How does a binder cover an oily patch of helical surface while also satisfying the charges around it? That is the problem posed by this site on an Hpt domain-containing protein from an Acidimicrobiia bacterium, where phenylalanines and isoleucines lie alongside acidic residues. Nonpolar surface gains from being shielded from water, whereas a carboxylate needs either water or a polar partner. All changes in binding described here are inferred from computed structures, and none has been checked by experiment.

Target sequence: MEPVTTLVFNEESALAVVGGDREFLGTILGIFLEELPKAIETIDSAVANDDDDAVQKAAHKLKGEAGAIGAEAVAVAAKDLNDSARDRNIAAFSDQWAALRAEIERLIPVIQPYTG

Starting nanobody: QVQLVESGGGLVQAGGSLRLSCAASGNLSDLTVTGWYRQTPGSQRELVATITIRRGGGAGNTNYVDSVKGRFTISGDNAKNTVYLQMSSLKPEDTAVYYCNLADFLDGGFIPERYWGQGTQVTVSS

A model of the two together, with the target as the first chain:
Amino acid sequence: MEPVTTLVFNEESALAVVGGDREFLGTILGIFLEELPKAIETIDSAVANDDDDAVQKAAHKLKGEAGAIGAEAVAVAAKDLNDSARDRNIAAFSDQWAALRAEIERLIPVIQPYTG
Amino acid sequence: QVQLVESGGGLVQAGGSLRLSCAASGNLSDLTVTGWYRQTPGSQRELVATITIRRGGGAGNTNYVDSVKGRFTISGDNAKNTVYLQMSSLKPEDTAVYYCNLADFLDGGFIPERYWGQGTQVTVSS
Repeated sequence: MEPVTTLVFNEESALAVVGGDREFLGTILGIFLEELPKAIETIDSAVANDDDDAVQKAAHKLKGEAGAIGAEAVAVAAKDLNDSARDRNIAAFSDQWAALRAEIERLIPVIQPYTG
Repeated sequence: QVQLVESGGGLVQAGGSLRLSCAASGNLSDLTVTGWYRQTPGSQRELVATITIRRGGGAGNTNYVDSVKGRFTISGDNAKNTVYLQMSSLKPEDTAVYYCNLADFLDGGFIPERYWGQGTQVTVSS
């Protein structure tokens, strides 16, 4: 039976992406954390303006970035918002953005110790 | 396709200085991370310093391992696509092959294309 829960942070997956280079992983995670405030501001503004193209673009970018660093829960929540924006389901934006924001807030303390 | 050319290695007396250069050719994305690594025979390659460069105007960061803090400085010249490692107060323990690694974060992702130089020997004599 496969695991039911999506991980907040999959360290094994993240290390595989960087070929086992733990210090470089710390660098990548630091870059991700540094860019998060701008990503949050972009999505928040796009959702507030019902701008489905802007929501789609920003959610798609965050989904790819989160997936690459093993932030599975953020990637799934970002995928949900991306899919709703693609389908022009603006009614889902507020709740899905709130869920995505909550996963981002869960992620930060988990990955912060990797940054140097 | 990016190619890296390292230069600046050589033989130096303890207490001396060297400046390593890592020149990148090709088109680089807005976000790159360049690291200097070093390796002695029989050991794993270890990170020495990194510099993050954002061509879109964001702030870049530098990081150093403890053994080189205060002695080594990493810097960049974006006009030349070149990253430098200024090494001062060199010790025999700094003797190694120094490798440049450039991670190019292609638009929209955190899976970088990583490129390595061929390495440059630094030898610090007593």

Residues are numbered sequentially along each chain, not by an antibody scheme. Of the nanobody's three binding loops, CDR3 covers much of the nonpolar patch, including target Phe24, Ile28, Ile31 and Phe32, while CDR1, CDR2 and the framework add neighboring contacts. Each mutant is made from the running best and compared with it.

## Mutant 1: I111G

I111G removes a CDR3 side chain that rests against target Ala68. Computed binding goes down, and the starting design remains the running best. The mutant cannot be placed reliably on the target, so its contacts are unknown. Lost nonpolar surface and a floppier loop are both plausible causes.

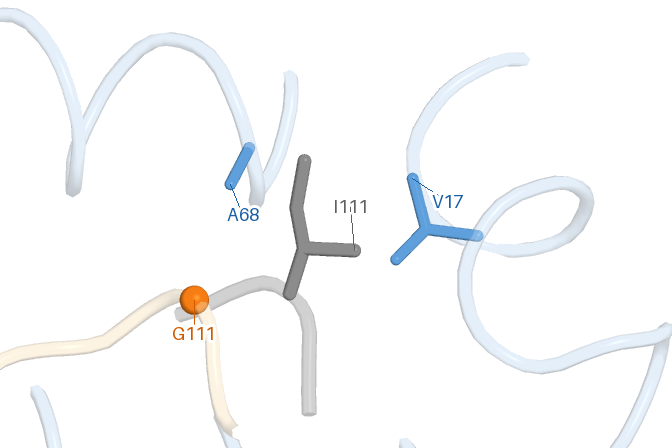
I111G near target Val17 and Ala68, with the old side chain in gray, the new residue in orange and target residues in blue. In every panel, a dashed line is a polar contact in that particular model; a bond that most other predictions lack is treated as absent in the text.

## Mutant 2: F110L

F110L replaces a CDR3 ring that touches target Ile31, Phe32, Glu65 and Ile69. Computed binding goes up, making this the running best. Binder Leu110 keeps target Phe32 and Glu65 and reaches Ile28, although binder Thr52 loses its contact with target Ile31. A smaller, branched side chain may settle between these helical residues more easily than a rigid ring.

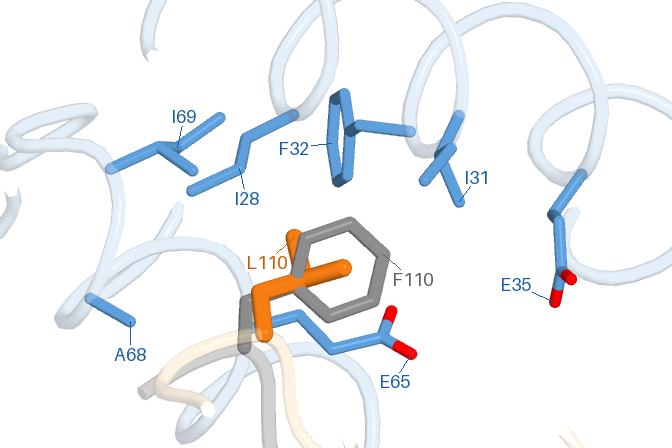
F110L among target Ile28, Ile31, Phe32, Glu65 and Ile69.

## Mutant 3: R54H

In CDR2, R54H replaces an arginine that forms a salt bridge with target Glu35. Computed binding goes down sharply, so the arginine stays. No dependable arrangement of the complex emerges. Histidine is shorter and mostly uncharged at neutral pH, which probably makes it a poor partner for this acidic edge.

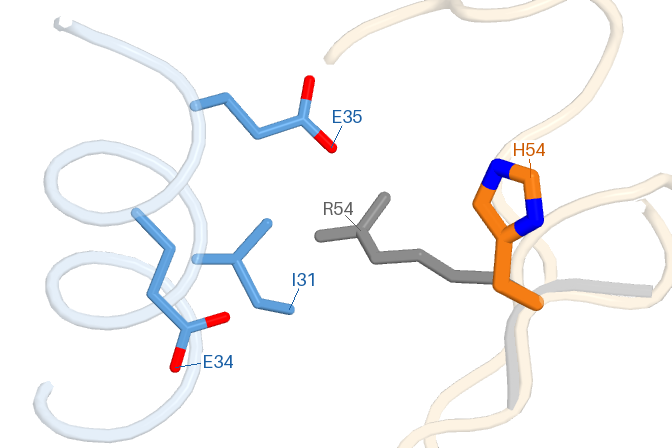
R54H, overlaid on the earlier design's pose, beside target Ile31, Glu34 and Glu35.

## Mutant 4: F105L

F105L changes another CDR3 phenylalanine, this one lying against target Ile28 and Ile31. Here computed binding goes down, and the replacement is dropped. The leucine retains only target Ile28, suggesting that it covers this surface less well. The same chemical swap can thus have opposite effects within one loop.

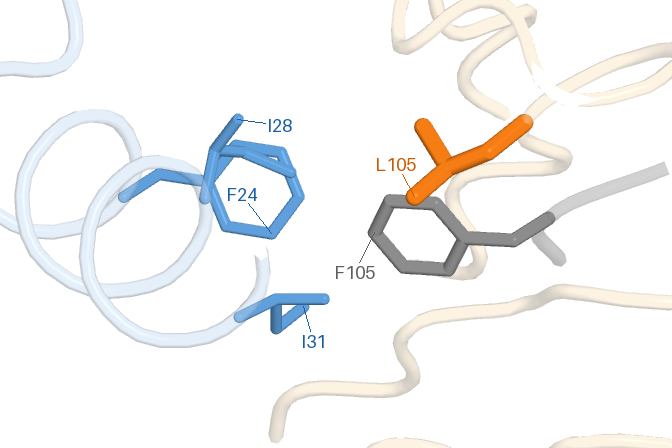
F105L with target Phe24, Ile28 and Ile31.

## Mutant 5: R114V

R114V replaces a CDR3 arginine that pairs with target Asp21 and leans on target Phe24. Computed binding is essentially unchanged, and the running best keeps arginine.

Valine still touches target Phe24, but the salt bridge is gone and the nanobody shifts. Binder Leu31, Val33 and Tyr37 gain contacts with target Glu35, Ile31 and Phe24, respectively. Meanwhile, binder Tyr37 loses its hydrogen bond to target Asp21, and binder Ile111 and Pro112 leave target Ala68 and Phe24. These gains and losses may roughly cancel.

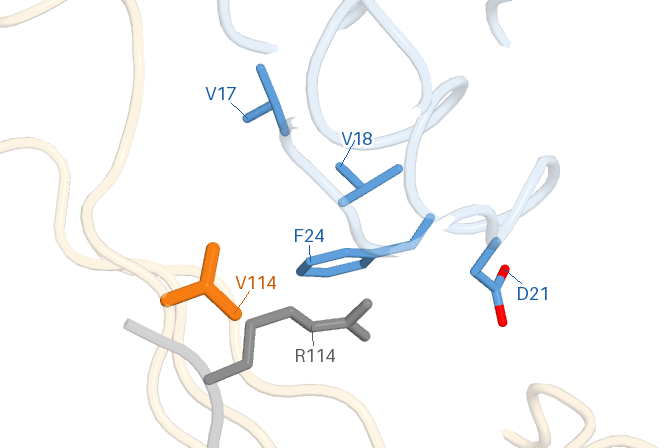
R114V beside target Asp21 and Phe24.

## Mutant 6: L31M, I111G and R114Y

L31M alters a CDR1 leucine touching target Ile31. In CDR3, I111G removes a side chain that now meets target Val17 and Ala68, and R114Y replaces the partner of target Asp21 and Phe24. Computed binding goes down, and none is kept. The model gives no trustworthy contacts. I111G is a suspect, given its earlier result alone, but the effects cannot be separated.

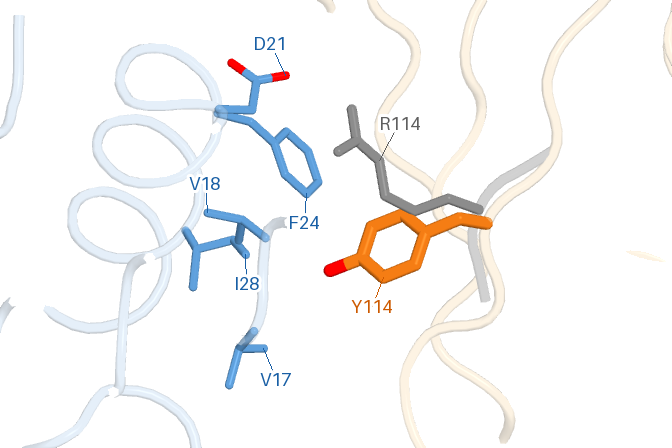
R114Y, overlaid on the earlier design's pose, near target Val17, Val18, Asp21 and Phe24.

## Mutant 7: L110I

L110I moves the branch point of the CDR3 side chain that contacts target Ile28, Phe32 and Glu65. Computed binding holds about level, so leucine remains. Isoleucine adds target Ile31 and Ile69, and binder Pro112 picks up target Ile28. Either aliphatic shape seems to fit, and touching more residues need not improve a prediction.

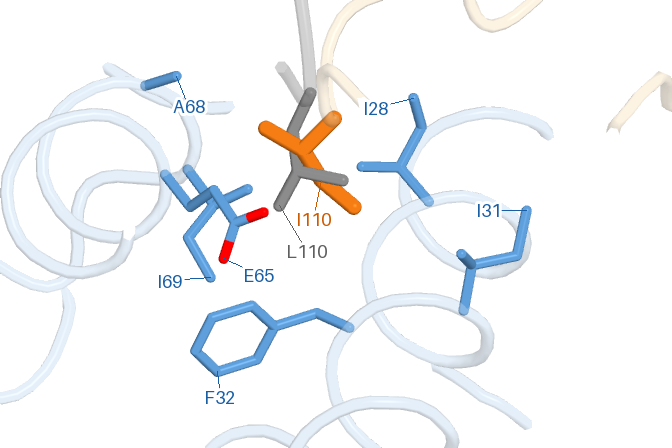
L110I among target Ile28, Ile31, Phe32, Glu65 and Ile69.

## Mutant 8: L28I, L31M and T50N

In CDR1, L28I changes a residue with no lasting target contact, and L31M changes one touching target Ile31. In CDR2, T50N replaces a threonine that only grazes target Thr27. Computed binding goes up substantially, and all three enter the running best.

Binder Ile28 still has no steady partner, and binder Met31 keeps the contact with target Ile31. Binder Asn50 now hydrogen-bonds to target Thr27, while framework Tyr37 gains packing against target Asp21. The new bond between amide and threonine is an attractive explanation, but no mutant isolates it.

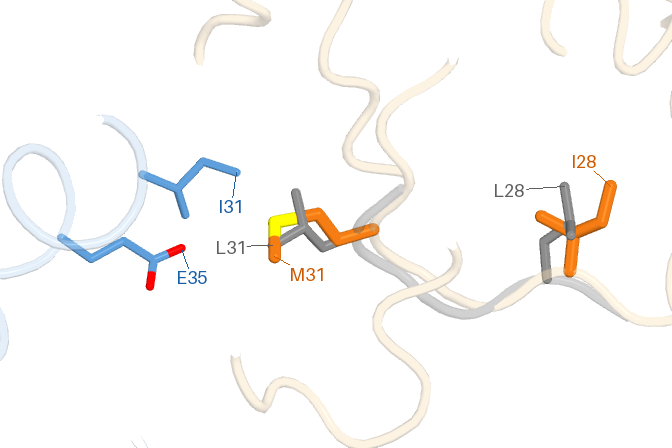
Binder replacements L31M and L28I with target Ile31 and Glu35.

## Mutant 9: F105W

F105W enlarges the CDR3 ring that currently sits on target Ile28. Computed binding goes down steeply, and phenylalanine is retained. Tryptophan touches target Phe24, Ile28 and Ile31, so the contacts alone do not explain the loss. With leucine also unfavorable, this position may require a close match in size and shape.

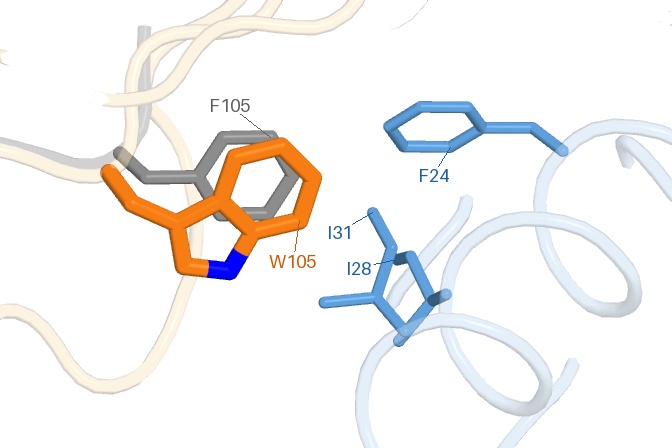
F105W against target Phe24, Ile28 and Ile31.

## Mutant 10: R114I

R114I puts isoleucine in place of the CDR3 arginine that bridges to target Asp21 and contacts target Phe24. Computed binding goes down a long way, leaving the running best as it is. The mutant's placement is too uncertain to interpret. Losing the salt bridge cannot be the whole story, because valine was tolerated. Perhaps the compensating shift is unavailable to isoleucine, or to this newer background.

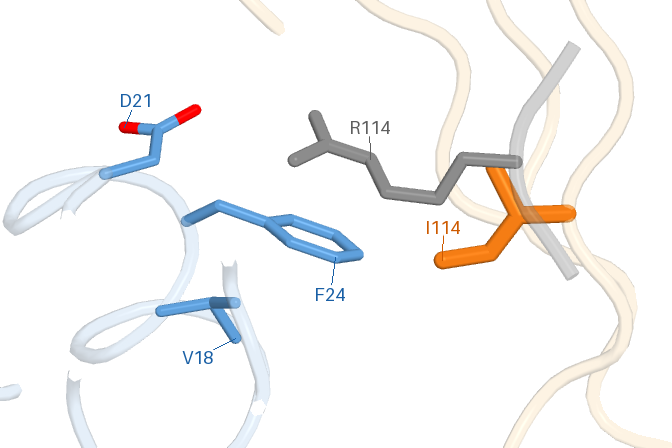
R114I, overlaid on the earlier design's pose, with target Val18, Asp21 and Phe24.

## Mutant 11: P112F

P112F replaces a CDR3 proline resting on target Phe24. Computed binding goes up, and the mutant becomes the running best. The new ring spans target Val17, Phe24 and Ile28. Binder Phe105 also gains target Phe24, although binder Ile111 lets go of target Ala68. Burying more of the oily patch probably outweighs that loss.

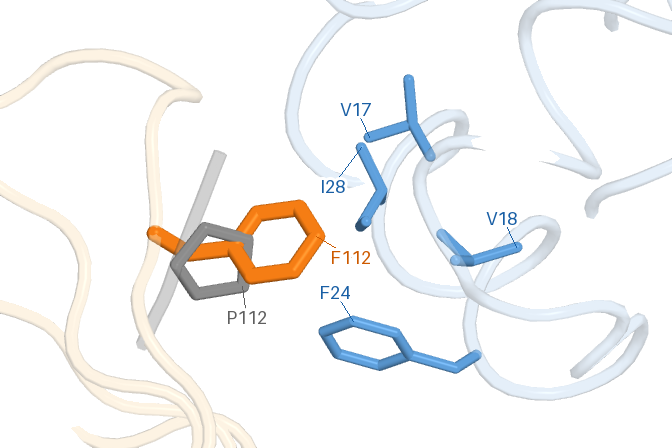
P112F beside target Val17, Val18, Phe24 and Ile28.

## Mutant 12: N50Q, T52N and F105G

In CDR2, N50Q lengthens the hydrogen-bond partner of target Thr27, and T52N changes a residue that brushes target Thr27 and Ile31. F105G removes the CDR3 ring from target Phe24 and Ile28. Together they send computed binding far down, and all are discarded.

Binder Gln50 keeps the hydrogen bond and adds packing on target Thr27, while binder Asn52 remains marginal. Binder Gly105 has no stable contact, and binder Phe112 loses target Val17. The missing ring is a likely contributor, though the CDR2 replacements may share responsibility.

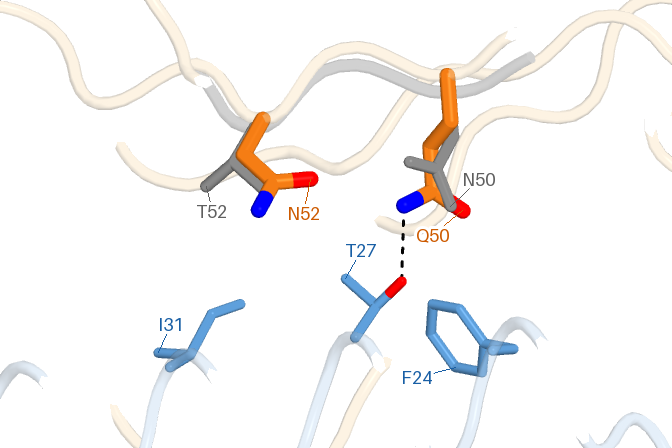
N50Q and T52N near target Phe24, Thr27 and Ile31.

## Mutant 13: V33M

V33M lengthens a CDR1 side chain lying against target Phe24 and Thr27. Computed binding goes down heavily, so valine stays. Methionine keeps both neighbors, and binder Arg114 gains a hydrogen bond to the backbone of target Val18. However, binder Asn50 loses its bond to target Thr27, and binder Arg54 and Asn61 lose their polar links to target Glu34. The longer chain may act as a wedge, separating partners elsewhere.

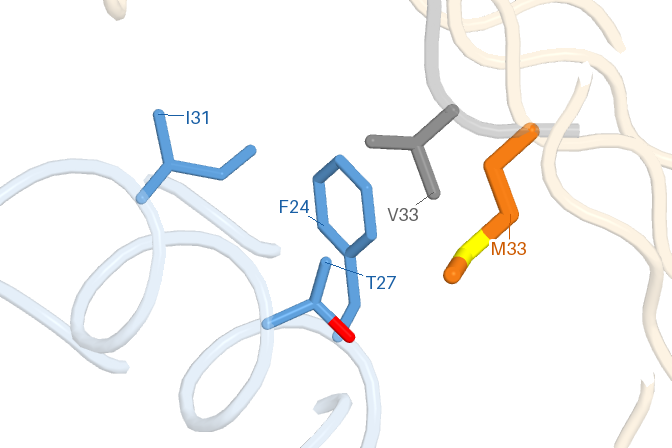
V33M with target Phe24, Thr27 and Ile31.

## Mutant 14: L110W

L110W places a large ring in CDR3 where leucine touches target Ile28, Ile31, Phe32 and Glu65. Computed binding goes down, and leucine is kept. Tryptophan preserves those contacts, adds target Ile69 and hydrogen-bonds to target Glu65, none of which accounts for the decline. Since phenylalanine also trails leucine here, aromatic bulk may carry a cost in fit.

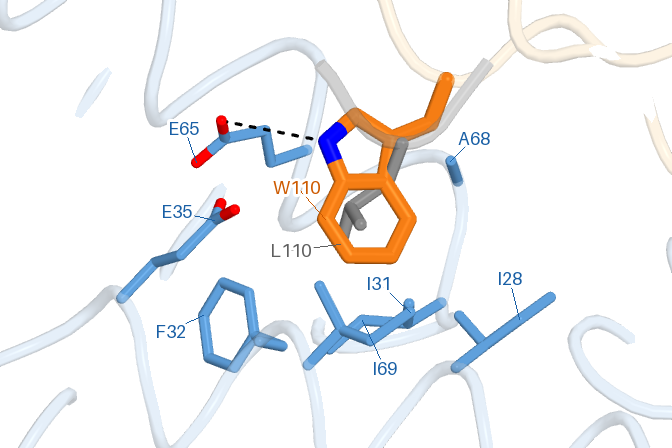
L110W among target Ile28, Ile31, Phe32, Glu65 and Ile69.

## Mutant 15: F112K

F112K introduces a charge where the CDR3 ring covers target Val17, Phe24 and Ile28. Computed binding goes down sharply, and phenylalanine remains. Lysine finds no steady partner. Binder Ile111 moves onto target Phe24 and Ile28, while binder Leu110 loses target Ile28, Phe32 and Glu65. The loop probably rearranges to keep the charge in water, disturbing its neighbors.

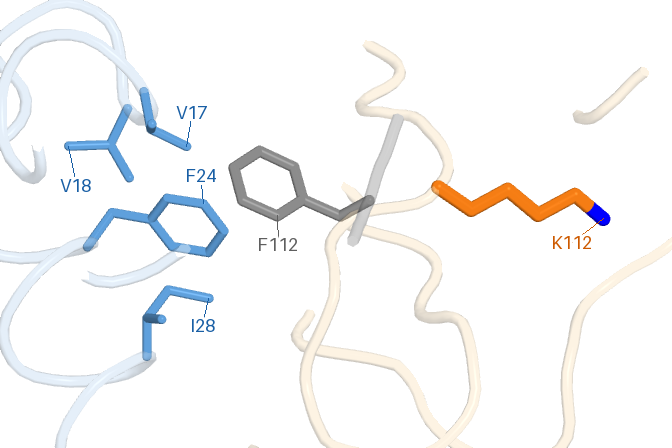
F112K near target Val17, Val18, Phe24 and Ile28.

## What the target asks of a binder

The best design overall is mutant 11, which carries L28I, L31M, T50N, F110L and P112F. Its computed binding is far above that of the start, and its interface is predicted with moderate confidence.

Final sequence: QVQLVESGGGLVQAGGSLRLSCAASGNISDMTVTGWYRQTPGSQRELVANITIRRGGGAGNTNYVDSVKGRFTISGDNAKNTVYLQMSSLKPEDTAVYYCNLADFLDGGLIFERYWGQGTQVTVSS

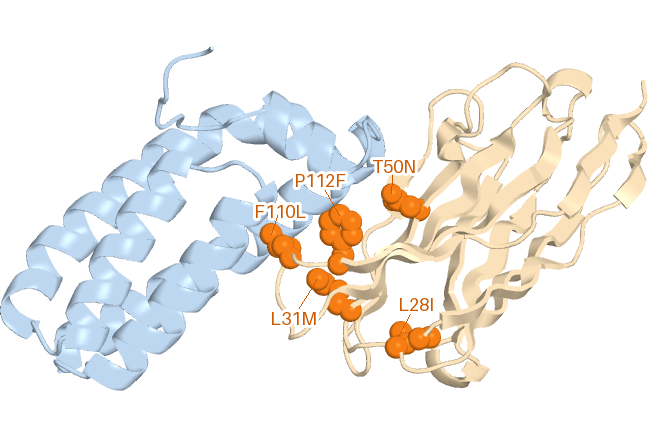
The final complex, with the target in pale blue, the binder in pale orange and side chains that differ from the start as orange spheres.

The predictions favor a nonpolar CDR3 core with carefully sized side chains. Phenylalanines at binder positions 105 and 112 cover target Phe24 and Ile28, and leucine or isoleucine at 110 fits beside target Phe32. In CDR1, a compact valine at 33 suits target Phe24 and Thr27.

Around that core, they favor polar partners: binder Arg54 for target Glu34 and Glu35, and binder Arg114 for target Asp21, although valine at 114 is tolerated in an earlier background. Binder Asn50 bonds to target Thr27, but its predicted benefit is seen only together with binder Ile28 and Met31. Framework Tyr37 and Asn61 supply further hydrogen bonds whose importance is untested.

In the binder, the predictions argue against glycine at 111, histidine at 54, methionine at 33, lysine at 112, isoleucine at 114, aromatic rings at 110, and either leucine or tryptophan at 105. They favor side chains that fit the oily patch while leaving the surrounding polar pairs intact.